# Designing a minibinder for a BACON domain-containing protein

The target is a BACON domain-containing protein from Bacteroidales.

Target sequence, possibly a single domain of the protein: MKLLKYGFCLLAIAAPAVACTREDGDWDPIKTDCWEITVPPQGGSAGVTMKNYKGWWISTVQYEAKGENRMIHGEDFGFMKFENEWYEIVVPSESPNKLYVALKESDGREPRKIDVVMTVGNAFAKIGITQGSALLTAPNE

Starting minibinder: QLKRSLKVILRSEKMEVIISYKDKELRFEIIDKKGNTNYNAVYVKTLEQAKELAKRFIDGIKDFDPSEYTKEIIEKEEEEQ

Here is the predicted structure of the unmutated complex.
Amino acid sequence: MKLLKYGFCLLAIAAPAVACTREDGDWDPIKTDCWEITVPPQGGSAGVTMKNYKGWWISTVQYEAKGENRMIHGEDFGFMKFENEWYEIVVPSESPNKLYVALKESDGREPRKIDVVMTVGNAFAKIGITQGSALLTAPNE
Amino acid sequence: QLKRSLKVILRSEKMEVIISYKDKELRFEIIDKKGNTNYNAVYVKTLEQAKELAKRFIDGIKDFDPSEYTKEIIEKEEEEQ
Repeated sequence: MKLLKYGFCLLAIAAPAVACTREDGDWDPIKTDCWEITVPPQGGSAGVTMKNYKGWWISTVQYEAKGENRMIHGEDFGFMKFENEWYEIVVPSESPNKLYVALKESDGREPRKIDVVMTVGNAFAKIGITQGSALLTAPNE
Repeated sequence: QLKRSLKVILRSEKMEVIISYKDKELRFEIIDKKGNTNYNAVYVKTLEQAKELAKRFIDGIKDFDPSEYTKEIIEKEEEEQ
């Protein structure tokens, strides 16, 4: 069994860069209804709602699969929707304070993880998405 | 062929906000009335995407009342040399 080899490597998006902060004009940290989403191996959908700003966009998407760590920048897909062969993430135009996530059924033997960094410009939030593997589920009587 | 750029300046009693797009770089600057600055930058491939992100940035600024600001927009198209 090969573990995903990249640990927590460069998931450190530069901390929200508030270089010169004052009470007036300070950027509050992004607040959401959740920070971590768990999706079963069969697939599923979930949403995240940002509570304290009107709209955000996708800064980066990072995921590990088959021992490879990939990072996709929002510039490469237009910031609002990214999809590939097994997942989709969307900031809808009509609800720009939301992020919707949909994962297909896992056909792999390993868990999958997606880290999405959202931003409002000068504040950032990481949303973690984990999909378990059916092989890691042990029967329990 | 044409190089497009955008600059948006919003001014209120509390702050000045400058959003600029040039050479695929979108910059956000907030300058308080004492001259202290806060900024960030992001690559954006098109002016249309830059305008959308600028709108979301402006709409998200804490304690920034759009009814209390003046707005100046400078949009340019230049021939590449």

All structures and binding outcomes here are computed predictions, not measurements.

## Around target W27 and W57

The first trial pairs N38L with F57S, and the predicted effect on binding is detrimental. On the binder's fourth strand, N38 hydrogen-bonds to target N122, while leucine finds no lasting partner. On its first helix, F57 lies against target W27, G121 and N122. Serine touches target W57 and bonds to the V120 backbone, but probably cannot replace the ring's broad surface. Either mutation could be responsible, and the starting sequence remains the working design.

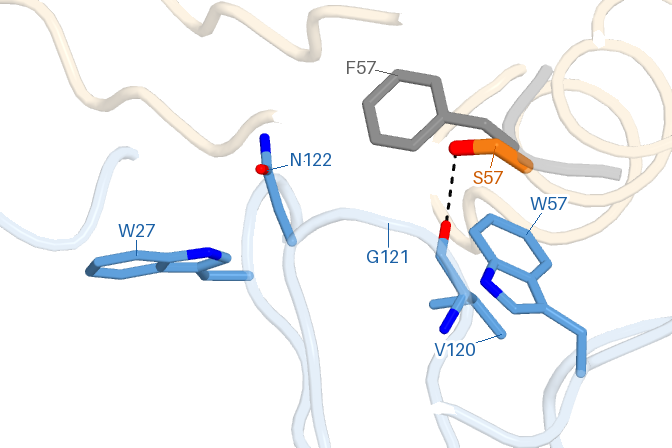
F57S near target W27, W57, V120, G121 and N122, with the old side chain gray, the new one orange and target residues blue. Only one of the repeated predictions is pictured each time, with dashes for its possible hydrogen bonds; some don't hold up in repeat predictions, and the text doesn't count them.

Binding-wise, the F28W and G60R variant is predicted to be severely impaired. Binder F28, on the third strand, rests on target W57, and helical G60 grazes target W27 and Y53. Both replacements add bulk, so crowding is plausible, but the variant has no reliable pose to check.

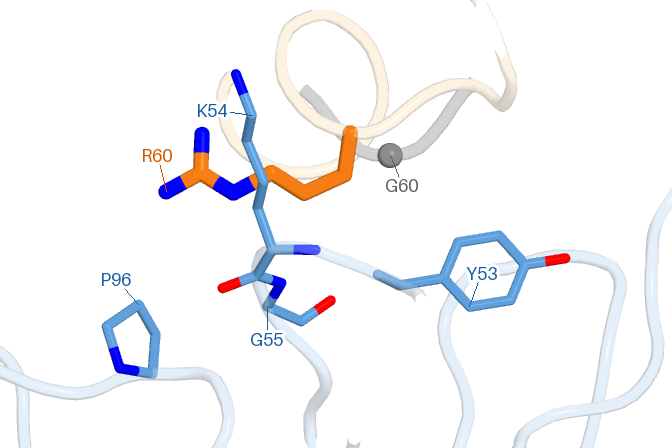
G60R laid onto the earlier pose, near target Y53, K54, G55 and P96.

Next come Y39K and L53V, and predicted affinity worsens. Binder position 39 only brushes target N122 with either residue. Valine keeps the contacts of helical L53 with target W57 and F79, while the binder shifts, bringing its R56 against target P96 and its F57 against target W57. The shorter side chain may fill the space less well, though the contacts do not clearly explain the decline.

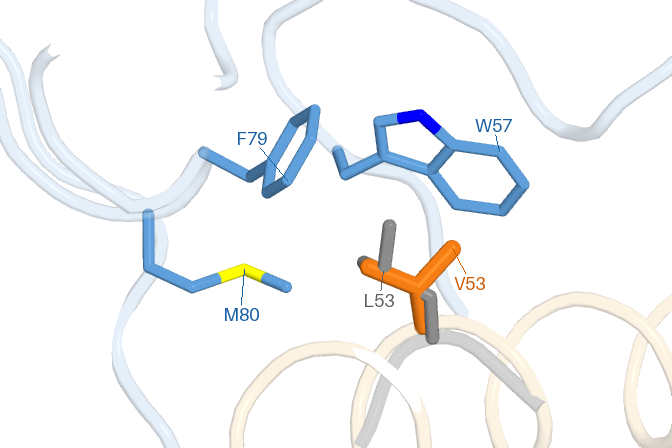
L53V near target W57, F79 and M80, with the old binder laid onto the new pose.

The modelled effect of F28H with L53Q is strongly detrimental. Binder F28 and L53 both press on target W57, with L53 also reaching F79. No dependable pose emerges, possibly because more polar side chains are costly to bury against these aromatic rings.

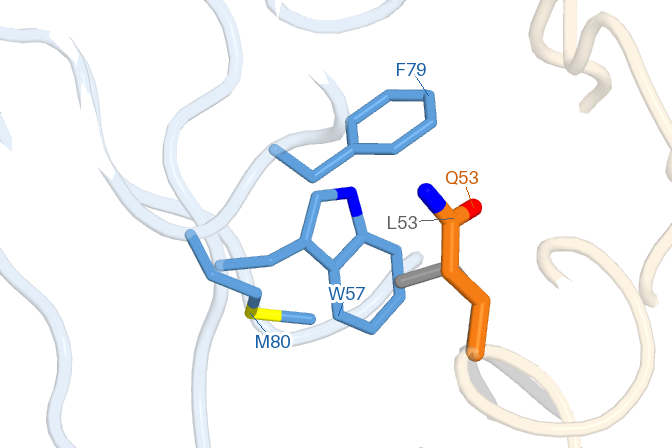
L53Q laid onto the earlier pose, beside target W57, F79 and M80.

## From target F79 and M80 to G121

With V44Q and Q49S, binding is predicted to be badly impaired. The binder's loop residue V44 sits against target F79, while helical Q49 skims target G78 and F79. The variant cannot be placed with confidence. Losing valine's nonpolar surface is a likely cause, although the two mutations are not separated.

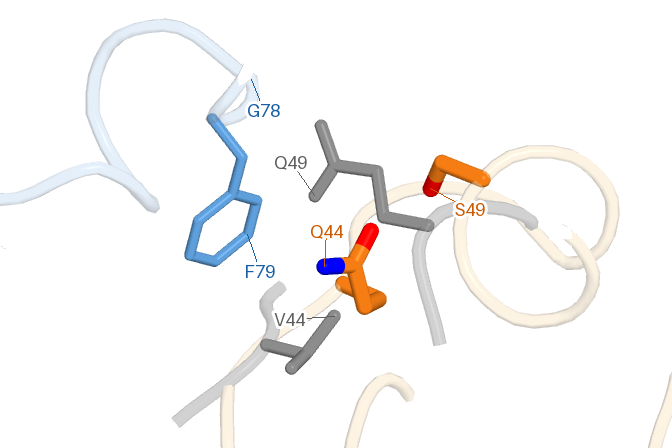
V44Q and Q49S beside target G78 and F79.

The next trial combines N40D with Q49S, and expected affinity falls. Binder N40, on the fourth strand, hydrogen-bonds to the backbone of target G121. Aspartate, which lacks asparagine's donor group, merely brushes target G121, N122 and F124. The bond from binder N38 to target N122 also disappears, and S49 has no consistent contact. The lost hydrogen bonds are a reasonable explanation.

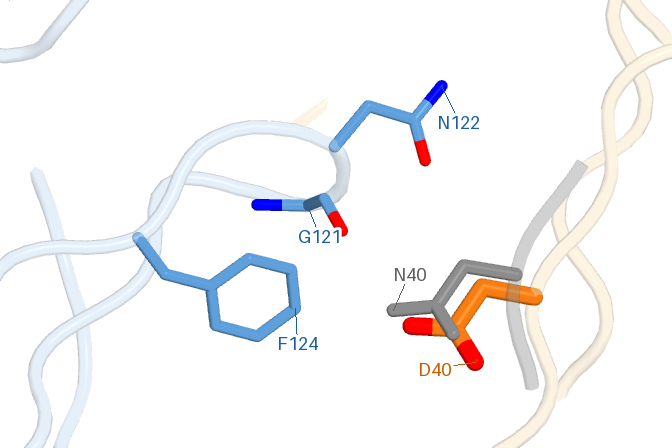
N40D near target G121, N122 and F124.

K45E with E52R has a sharply detrimental effect on predicted binding. In the working design, loop residue K45 lies at the fringe of target E75 and D76, and helical E52 leans on target M80. Both mutations reverse a charge, and the resulting pose is uncertain. Glutamate at 45 may be repelled by its acidic neighbors, but arginine at 52 could also contribute.

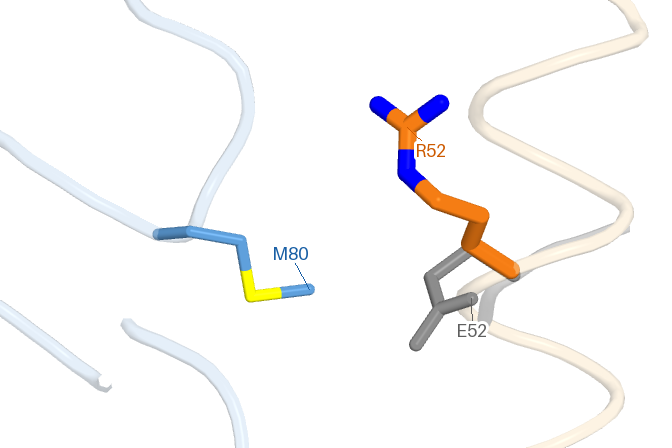
E52R laid onto the earlier pose, beside target M80.

## The first helix and the target's Y53–W57 stretch

The N38K and R56Y variant is modelled as greatly impaired in binding. Besides replacing the binder asparagine that bonds to target N122, it removes helical R56, which lies along target W57 and M80 and hydrogen-bonds to the W56 backbone. A rigid tyrosine may be unable to do both jobs, though there is no trustworthy pose to confirm this.

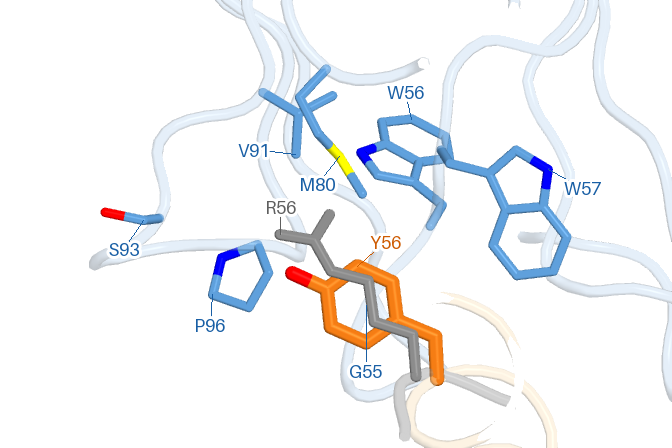
R56Y near target G55, W56, W57, M80 and P96.

Then come F28H and R56H, and predicted affinity drops steeply. Both original binder residues cover target W57. Histidine is more polar than phenylalanine and shorter than arginine, so that cover may suffer. Again no convincing pose forms, and neither mutation can be blamed alone.

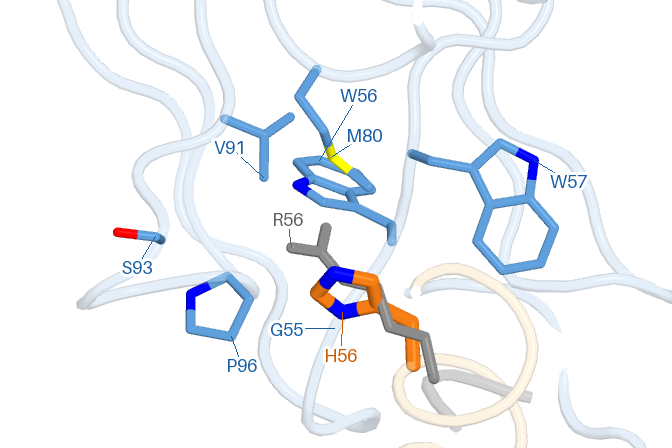
R56H near target G55, W56, W57, M80 and P96.

The computed effect of N38K with G60N on binding is favorable. The binder shifts, and K38 gives up the bond to target N122 for a faint touch on D26. Where glycine only grazed target W27 and Y53, binder N60 nestles against both and hydrogen-bonds to the backbones of target K54 and G55.

Filling that gap looks like the stronger explanation, although the mutations arrive together. The result also suggests that R56Y was the main problem in the earlier N38K variant. Both N38K and G60N enter the working design.

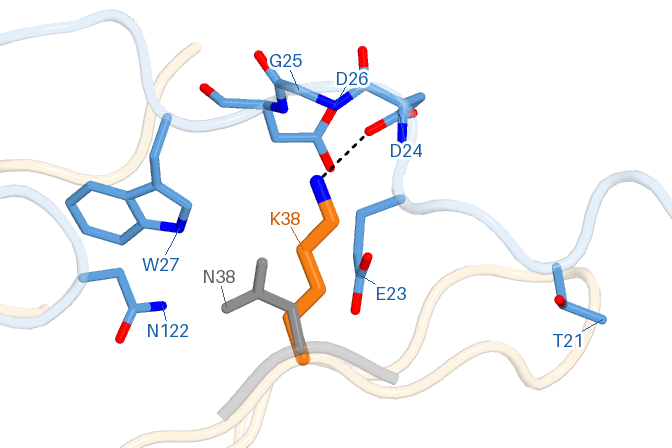
N38K near target E23, D24, D26, W27 and N122.

For T37I with R56N, predicted binding is heavily impaired. Binder position 37, on the fourth strand, has no persistent target contact before or after. N56 touches target G55 and W57 but loses arginine's contact with M80 and its bond to the W56 backbone. Those losses may matter, though an indirect effect of T37I is also possible.

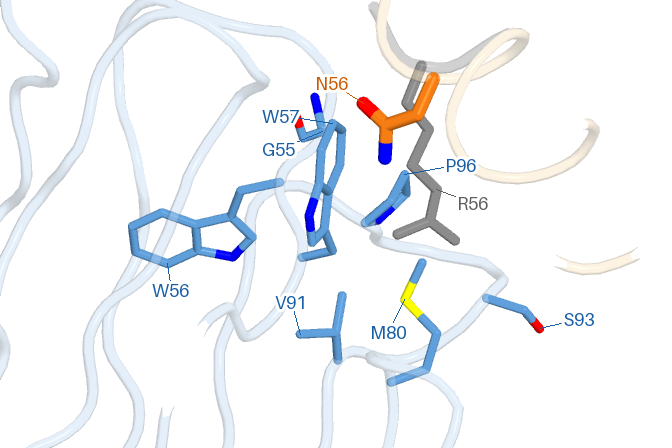
R56N near target G55, W56, W57, M80 and P96.

The next trial brings K45I and N60H, and modelled affinity worsens greatly. Isoleucine contacts target E75 and F79 but forfeits the salt bridge that binder K45 now makes with target D76. Histidine keeps target W27 and Y53 and adds V120, exchanging the K54 and G55 backbone bonds for one to N122.

The binder also moves. Its Y43, D63 and F64 pick up target F79, K54 and W27, respectively, but its V42 and V44 leave F79 and its N40 releases target G121. The new contacts apparently cannot make up for the old ones.

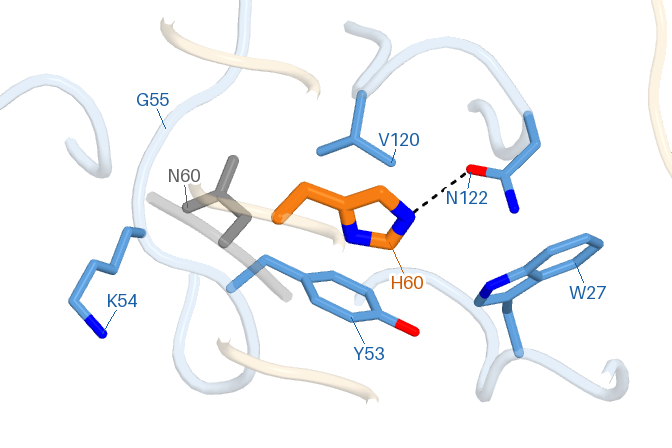
N60H near target W27, Y53, K54, G55, V120 and N122.

The predicted effect of F57Y with N60A is roughly neutral. Tyrosine retains target W27 and G121 but loses N122. Alanine fits against target W27, Y53 and V120 without asparagine's hydrogen bonds. Meanwhile, binder K38 forms a salt bridge with target D26, and binder R56 and D59 meet target G55 and K54. A snug fit at 60 may matter as much as hydrogen bonding, or these gains may compensate. The working design keeps F57 and N60.

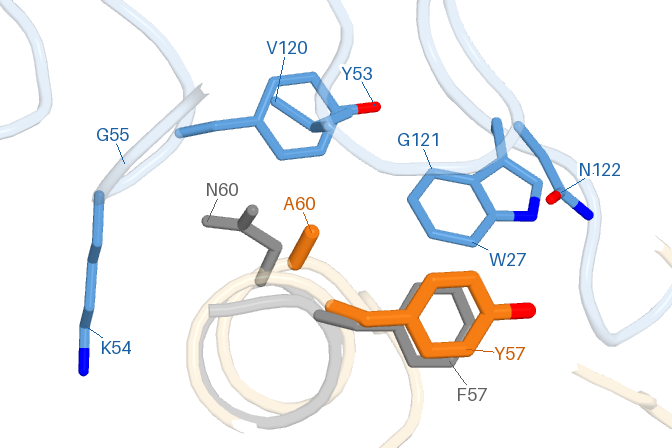
F57Y and N60A near target W27, Y53, K54, G55, V120 and G121.

The L53F and N60W variant is expected to bind far less well. Binder L53 already fits against target W57 and F79, and N60 against target W27 and Y53. Larger rings could overfill either site, but without a credible pose this remains an inference.

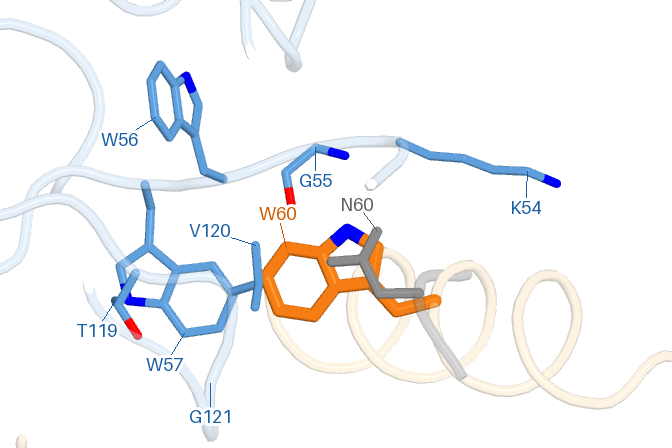
N60W laid onto the earlier pose, near target K54, G55, W56, W57 and V120.

With R56N and D59L, predicted affinity is about maintained. This time the binder shifts and N56 keeps the bond to the target W56 backbone, touching G55, W57 and P96 but not M80. Like the aspartate it replaces, helical L59 only skirts target K54, and it also brushes P96.

Elsewhere, binder K38 bonds to the target D26 backbone, N40 meets target N122 and Y43 meets target E75. In exchange, binder Q49 loses a bond to the target G78 backbone, and F57 leaves target G121 and N122. Arginine at 56 thus appears replaceable in some settings, perhaps when the W56 bond survives. Neither mutation is carried forward.

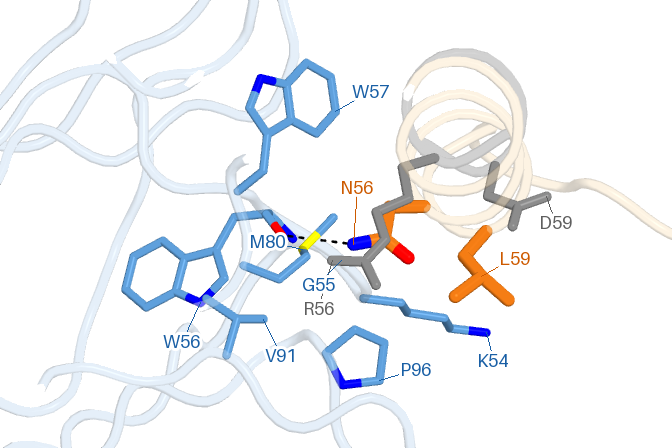
R56N and D59L near target K54, G55, W56, W57, M80 and P96.

## The rim of the binder's sheet

Y39E with I73T has a favorable effect on predicted binding. Binder position 39 still only grazes target N122, and position 73, on the fifth strand, makes no regular target contact either way. The gains lie elsewhere: binder K14 meets target D24, K38 forms a salt bridge with target D26, and Y43 settles on target E75. The mutated residues' own contacts do not explain the improvement, so it may be indirect. Both mutations are kept.

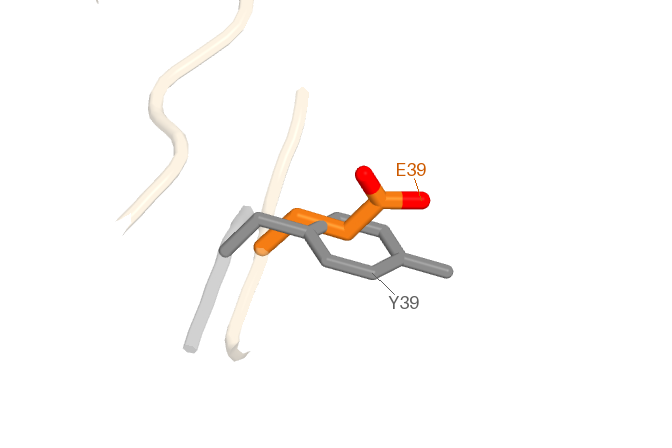
Y39E, with no target residue close enough to be drawn.

## The whole interface

The best design carries N38K, Y39E, G60N and I73T. It is predicted to bind far better than the start, with a confidently modelled interface.

Its sequence is: QLKRSLKVILRSEKMEVIISYKDKELRFEIIDKKGNTKENAVYVKTLEQAKELAKRFIDNIKDFDPSEYTKETIEKEEEEQ

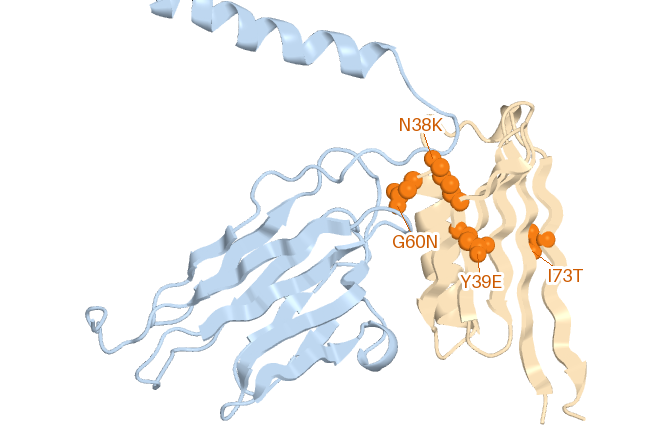
The whole final complex, with the target pale blue, the binder pale orange and side chains that differ from the start as orange spheres.

Since every trial changes a pair of residues, preferences at single positions are tentative. The predictions favor a nonpolar core: binder F28 and L53 on target W57, binder V42, V44 and L53 on target F79, and binder I30 and an aromatic residue at 57 on target W27.

Around that core, they favor side chains that reach the target's backbone, with binder N40 bonding to G121 and R56 to W56. Position 60 seems to suit a compact side chain against target W27 and Y53. Asparagine adds backbone bonds there, and alanine is tolerated alongside F57Y. At the edges, lysines suit the target's acidic patches, with binder K38 pairing with E23 and D26, and K45 lying against E75.

The predictions argue against making the core more polar, enlarging F28 or L53, placing rings at 56 or bulky residues at 60, and putting acids at 40 or 45.